User: The target is a PIN domain-containing protein from Methanobacteriaceae, possibly just one domain of it.

Target sequence: MIFIDASFIIALVLEKDEFHEKAVKLLSNIMTEDKIITMPMVVETINLIGSCNGGKVGVKIYEYIKDNYTIINYDKLLDESIIHFLKYDGTLSLADSTAVNVMKNQGISEIYSFDSDFDKVDGIIRVH

Starting nanobody: QVQLVESGGGLVQAGGSLRLSCTASGRTDDTELVAWFRQAPGKEREFLATVHWESGRTYYMDSVKGRFTISRDKGKNTVYLQMDSLKPEDTAVYYCTAYNILFLGKFYWGQGTQVTVSS

Backbone model:
């Protein structure tokens, strides 16, 4: 099991993204893995893709994530995640804090992300 | 449903060259990349190179960079792998696959084409 950050999906989708080549080269690492993402991070991802490439692309990406990722969403998710948001003094967004919460609860050690803010989190390894 | 047929394999002496072809049919709107993989006996399938179908932009693993060239011909609906300076270590079954970059971890494999490089 691995966690996939919004920045990784965005790098894959946008050919002109500065991290596109790195993301494509990492596909072989993740092609057989169970891929985990939280619902708040899905919302963030689709908002950014939609603003860059339009609503049709955004909907297409949403459908692919829904079909191929395990999306974590439950009533207490944000209540649990706010603790991590406070611990890092808001330098991780609340959406990013949901990733930290789920990774710790499920024993997931690797996050695929181009956001270096995850490097400060104990017990996780950022793959980039 | 995408269907891919690999061809162009054969027996070649070390230092020689081969050109592999991958002809696609039934492409979907979602196919953005075509990649070459290989699998040697007793080893896992190895990613080699990929080409972005629309832009023609290419990406190579370090193991083949400078020796292998991936290209595409939109008119023939075909992707090529030009393999130069072949080594016995390049002996494998070579596979092509087309994929949506967002559809991670699900690849459809054909029978491949055998490449054998002798000393």
């Amino acid at each position: 099991m691995i966690f996939i950050d919004a920045s990784f999906i965005i790098a894959l989708v946008l050919e002109k993204d500065e991290f596109h080549e790195k993301a494509v080269k990492l596909l072989s690492n993740i092609m057989t893995e169970d891929k985990i993402i939280t619902m708040p991070m899905v919302v963030e991802t689709i908002n950014l893709i939609g603003s860059c490439n339009g609503g049709k692309v955004g909907v297409k990406i949403y459908e692919y994530i829904k079909d191929n990722y395990t999306i974590i969403n439950y009533d207490k998710l944000l209540d649990e995640s706010i603790i991590h948001f406070l611990k890092y003094d808001g330098t991780l967004s609340l959406a990013d804090s949901t990733a930290v919460n789920v990774m710790k609860n499920q024993g997931i050690s690797e996050i695929y992300s181009f956001d270096s803010d995850f490097d400060k989190v104990d017990g996780i390894i950022r793959v980039h | 449903q995408v269907q891919l047929v690999e061809s162009g394999g054969g027996l070649v002496q070390a230092g020689g060259s081969l050109r592999l072809s991958c002809t696609a049919s039934g492409r979907t709107d979602d196919t953005e990349l075509v990649a070459w993989f290989r699998q040697a006996p007793g080893k896992e399938r190895e990613f080699l190179a990929t080409v972005h179908w629309e832009s023609g932009r290419t990406y190579y693993m370090d193991s083949v960079k400078g020796r292998f060239t991936i290209s595409r011909d939109k008119g023939k609906n075909t992707v090529y792998l030009q393999m130069d300076s072949l080594k016995p270590e390049d002996t494998a079954v070579y596979y092509c696959t087309a994929y949506n970059i967002l559809f991670l971890g699900k690849f459809y494999w054909g029978q491949g084409t055998q490449v054998t490089v002798s000393s």

What is the site like?

Model: It is mostly helical, mixing hydrophobic target residues such as L12, V24, L27 and M31 with polar ones such as E15, K35 and N68. Numbering runs sequentially along each chain, not by an antibody scheme, and all mutations are in the binder. Nothing here is measured: structures and binding effects are all model predictions.

User: Does Y59->F confer improved recognition of the target?

Model: Yes, predicted recognition improves. The starting nanobody cannot be placed reliably, whereas this variant settles with F59, in CDR2, against target E21 and V24. Dropping the hydroxyl may suit that contact, though there is no dependable earlier pose to compare. This becomes the parent sequence.

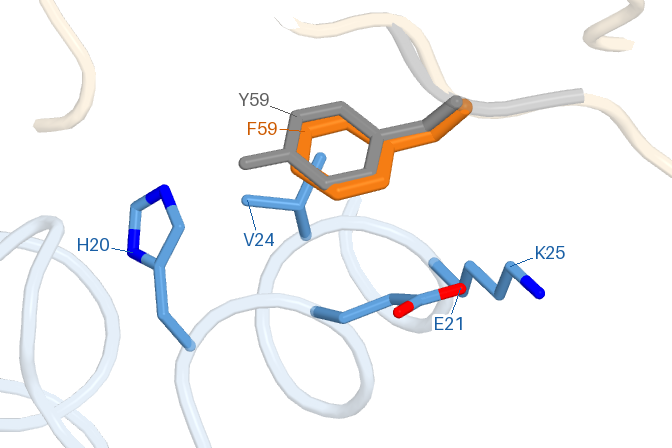
Y59->F near target H20, E21, V24 and K25, with old side chains gray, new ones orange and target residues blue. Throughout, dashed lines are the polar contacts of just the one model drawn; some don't hold up in repeat predictions, and the text doesn't count them.

User: Real talk, is F59->Y/L102->M bad news for binding?

Model: No, the prediction is about neutral, so the parent sequence stays. Y59 keeps target E21 and V24 and adds H20, so tyrosine can fit here. In CDR3, L102 lies against target I9, V13 and I61, while the longer M102 reaches K60, I61 and Y64. The two effects could be small or could cancel.

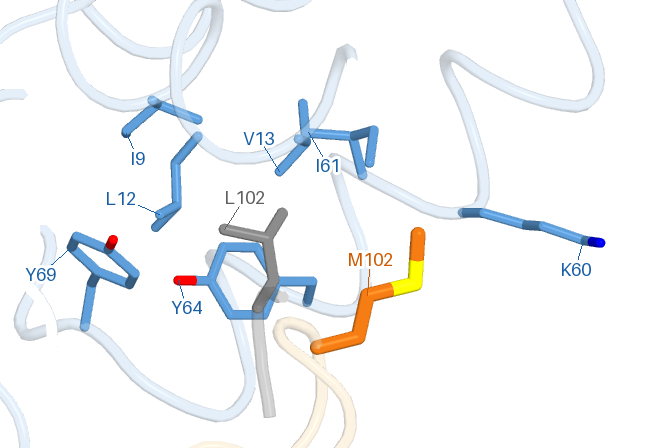
L102->M among target I9, V13, K60, I61 and Y64.

User: What verdict would you give T50->F/H52->R/N100->M/F103->Y?

Model: Unfavourable; predicted binding drops sharply, with no dependable pose. In the parent sequence, CDR2's T50 grazes target V24 and H52 rests on E15, while CDR3's N100 and, faintly, F103 meet Y64. The larger side chains may crowd the interface, but none can be singled out.

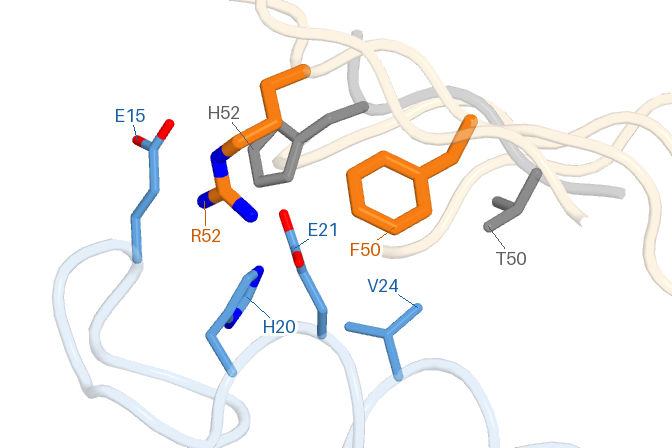
H52->R and T50->F near target E15, H20, E21 and V24.

User: Does D30->N/R57->I/F59->L/L102->F help or hurt?

Model: It hurts badly in the model, which cannot place this variant. Isoleucine cannot reproduce R57's side-chain hydrogen bond to the target's E15 backbone. Position 59 also loses its ring, and 102 pushes one toward target I9, V13 and I61. D30, in CDR1, only brushes target K60.

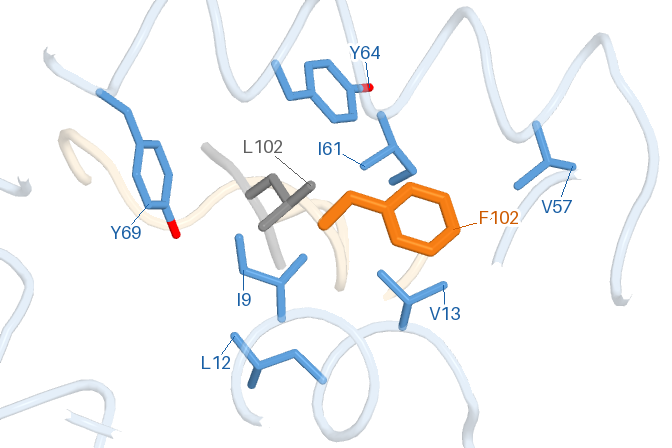
L102->F among target I9, V13, I61 and Y64.

User: Does H52->D/S55->T/F59->Y/L104->A improve recognition?

Model: No, predicted recognition worsens and the pose becomes uncertain. Target E15, which touches H52 and hydrogen-bonds with S55, might repel an aspartate at 52. Alanine is also probably too short to replace L104 against target L27 and I30.

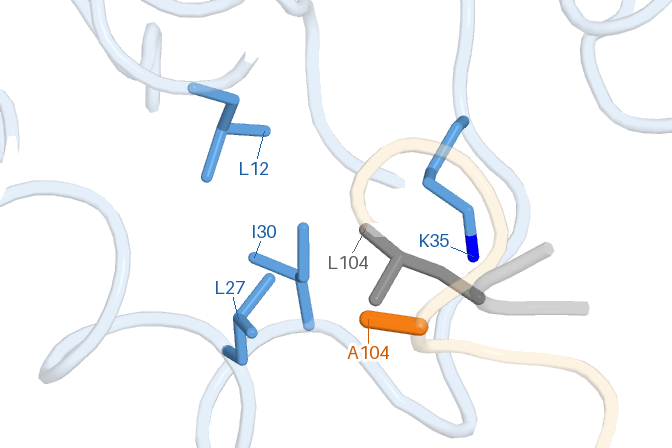
L104->A near target L12, L27, I30 and K35.

User: Is F59->Y/L102->R/F103->R/F107->P bad news?

Model: Yes, modelled binding suffers greatly, and no clear pose emerges. Arginine brings charge to L102's hydrophobic spot by target I9, V13 and I61, while proline removes F107's ring from target M31. These seem likelier causes than losing F103's faint touch on target Y64.

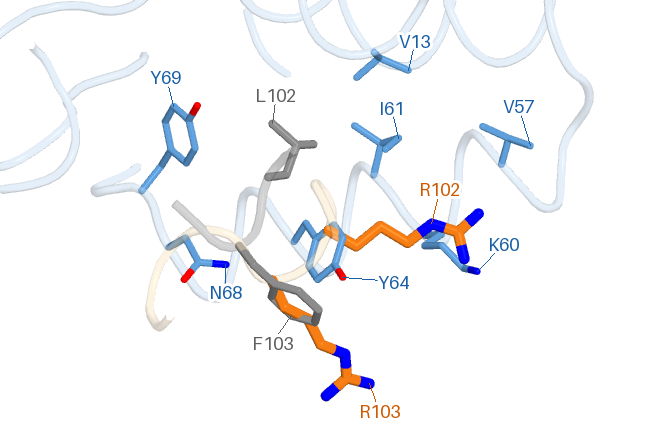
L102->R and F103->R, overlaid on the parent's pose, near target V13, K60, I61, Y64 and N68.

User: Your verdict on H52->Y/L102->M/F103->R?

Model: Unfavourable; predicted binding goes down. The parent residues meet target E15, the patch around I61, and Y64 respectively, but the variant has no trustworthy placement. M102 is tolerated in an earlier variant, and the contacts don't explain this drop.

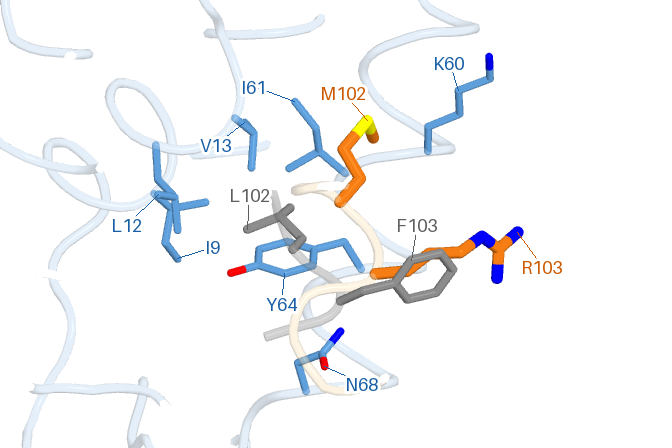
L102->M and F103->R near target V13, K60, I61, Y64 and N68.

User: Does L33->G/S55->R/F103->W/F107->W help or hurt?

Model: It is predicted to hurt a lot, leaving the pose unresolved. Arginine replaces the small S55 that hydrogen-bonds to target E15, and tryptophans add bulk beside target Y64 and M31. L33 has no stable contact, though glycine could loosen CDR1.

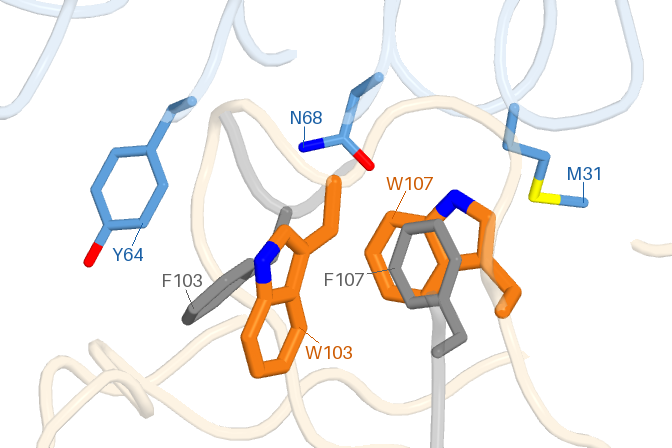
F103->W and F107->W near target M31, Y64 and N68.

User: Does S55->T/F59->Y/I101->P/L102->P give better recognition?

Model: No, computed recognition is far worse, without a reliable pose. The CDR2 mutations, by target E15, E21 and V24, are conservative. The prolines are more suspect: they constrain the CDR3 backbone where I101 meets target L12 and L102 meets I9, V13 and I61.

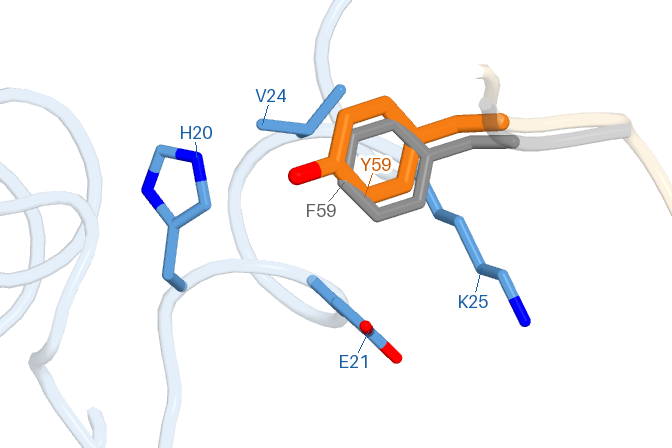
F59->Y near target H20, E21, V24 and K25.

User: Real talk, is L102->D/F103->P bad news?

Model: Yes, predicted binding falls steeply and the model finds no firm placement. Burying aspartate among target I9, V13 and I61 would be costly. F103 offers little contact to lose, but proline may distort the loop.

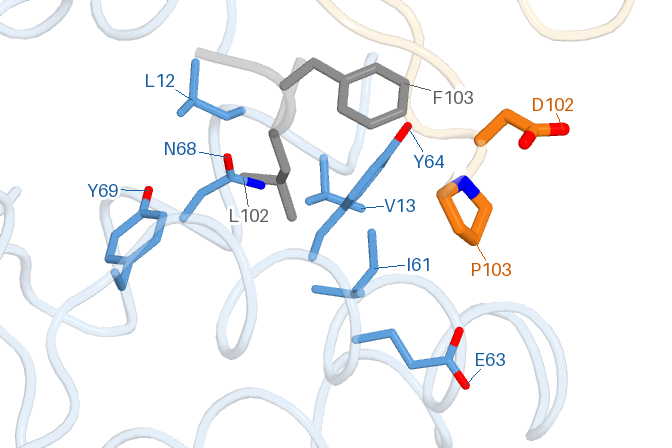
L102->D and F103->P, overlaid on the parent's pose, near target V13, I61, Y64 and N68.

User: What verdict would you give H52->Y/L102->M/L104->I/G105->N?

Model: Favourable; predicted binding goes up, making this the parent sequence. Y52 retains target E15 and adds a hydrogen bond to H20. M102 leaves target I9, keeps V13 and I61, and gains K60 and Y64. I104 keeps target L27, trading I30 for K35 and N68.

The backbones of 102 and 104 both hydrogen-bond to target N68, and N105 bonds to the target's D67 backbone where glycine had no lasting contact. Binder S55 loses its bond to target E15, but R57 forms a salt bridge there, as does binder D62 with target K25. The added polar anchoring plausibly helps, though the credit is shared.

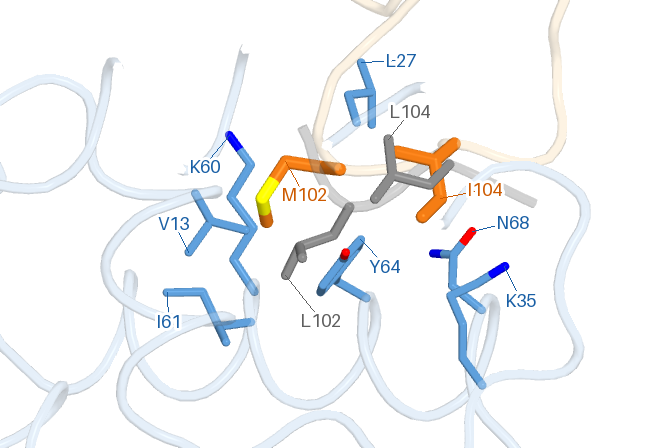
L102->M and L104->I among target V13, L27, K35, K60, I61, Y64 and N68.

User: Does T58->A/F103->R/K106->E help or hurt?

Model: It helps, by prediction, and becomes the parent sequence. Position 58 stays off the target, R103 gives up phenylalanine's light touch on target D67 and N68, and E106 newly grazes target M31. The binder also loses F37 against M31, F47 against S28 and the D62 salt bridge, so contacts don't explain the gain. Arginine at 103 is evidently acceptable in this background.

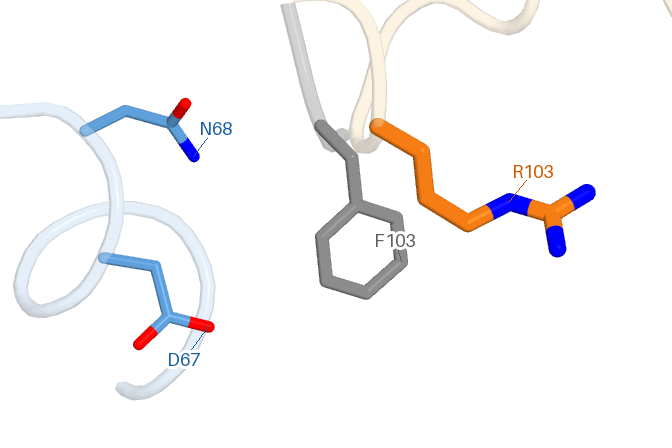
F103->R near target D67 and N68.

User: Does Y99->I/I101->W/I104->V confer improved recognition?

Model: No, predicted recognition worsens greatly, and the pose is lost. In the parent sequence, these CDR3 residues cover hydrophobic target residues: Y99 on L27, I101 on L12, and I104 on L27 and M31. Shrinking two and enlarging the other probably spoils the fit.

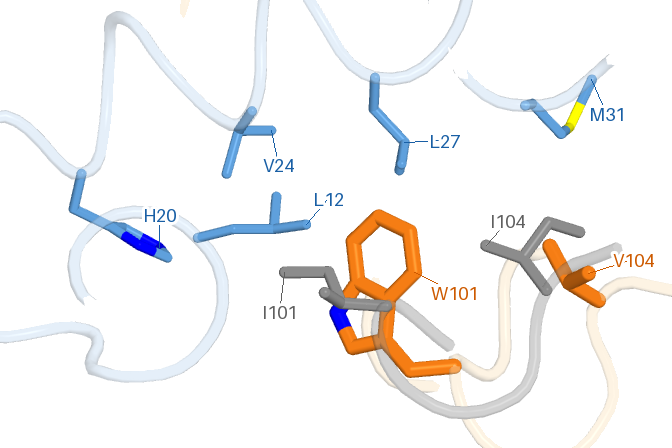
I101->W and I104->V, overlaid on the parent's pose, near target L12, V24, L27 and M31.

User: Is V34->M/W53->L bad news for binding?

Model: No, good news: predicted binding rises, and both mutations carry forward. Neither position, in CDR1 and CDR2 respectively, holds a target contact before or after. Yet the backbone bonds from M102 and I104 to target N68 reappear, as does I104's contact with K35, suggesting an indirect effect on loop positioning.

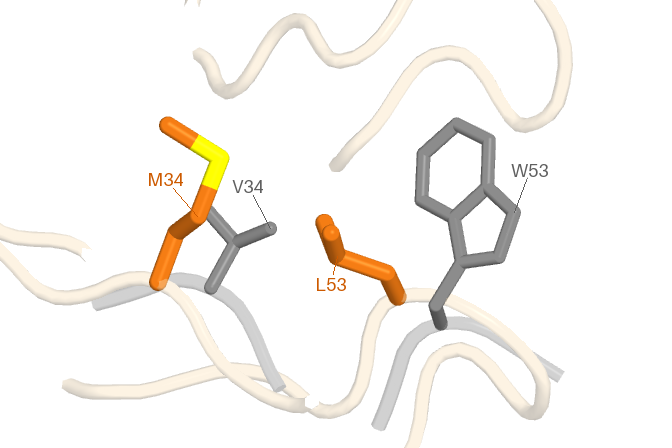
V34->M and W53->L, with no target residue close enough to draw.

User: And your verdict on Y52->G/I104->P?

Model: Unfavourable; modelled binding plunges, with no credible pose. Glycine removes the side chain that rests on target E15 and bonds to H20. Proline lacks a backbone NH and could disturb both I104's bond to target N68 and its fit against L27, K35 and Y69.

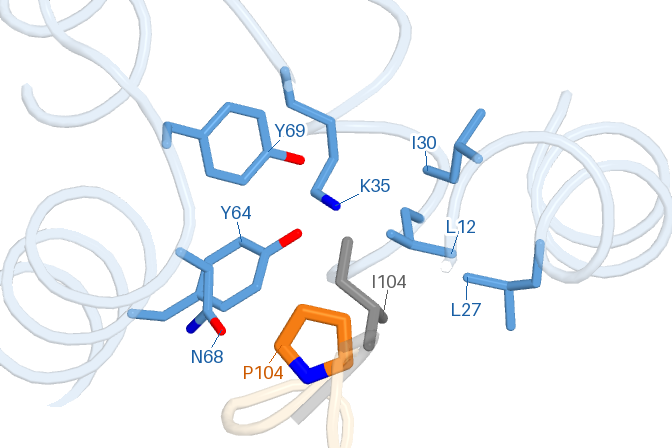
I104->P among target L27, K35, N68 and Y69.

User: Does F59->I/N105->S help or hurt?

Model: It hurts in the prediction, although a pose survives. I59 keeps target E21 and V24 but exchanges H20 for K25. N105 by now hydrogen-bonds to target K35 and the N68 backbone, whereas the shorter serine merely skims M31 and N68. Neighbouring I104 also loses its hold on target N68 and Y69. A new salt bridge from R57 to target E21 and M102's contact with I61 apparently don't compensate, so the parent sequence stays.

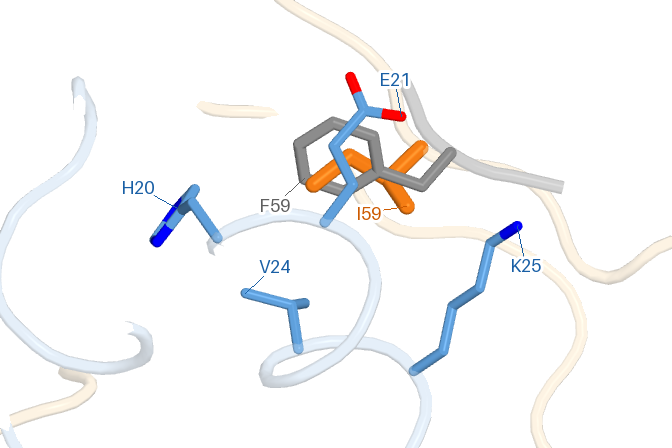
F59->I near target H20, E21, V24 and K25.

User: Which design comes out best overall?

Model: The one accumulating Y59->F, H52->Y/L102->M/L104->I/G105->N, T58->A/F103->R/K106->E and V34->M/W53->L. It is predicted to bind far better than the start, with a confidently modelled interface.

Final sequence: QVQLVESGGGLVQAGGSLRLSCTASGRTDDTELMAWFRQAPGKEREFLATVYLESGRAFYMDSVKGRFTISRDKGKNTVYLQMDSLKPEDTAVYYCTAYNIMRINEFYWGQGTQVTVSS

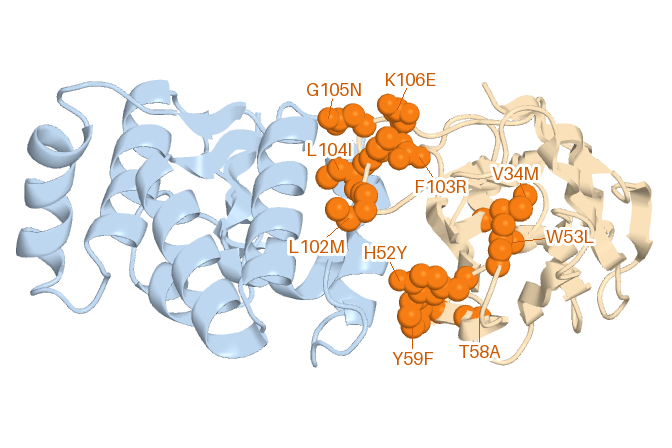
The whole final complex, target pale blue and binder pale orange, with side chains that differ from the start as orange spheres.

User: What does this target want from a binder?

Model: The predictions favor a hydrophobic CDR3 secured by hydrogen bonds: Y99 and I104 on target L27, I101 on L12, M102 across V13, K60 and Y64, and F107 on M31. The backbone at 102 and 104 bonds to target N68, while N105 supplies an amide that reaches K35.

In CDR2 they favor aromatics at 52 and 59, around target E15, H20, E21 and V24, with R57 pairing with E15. The framework contributes too, with F37, F47 and W109 along target K25, S28 and M31, and Y60 and M61 at K25.

They disfavor variants with charge at 102, prolines in CDR3, or smaller side chains at 52, 59, 104 or 105. Those mutations all come in combinations, so each warning remains an inference.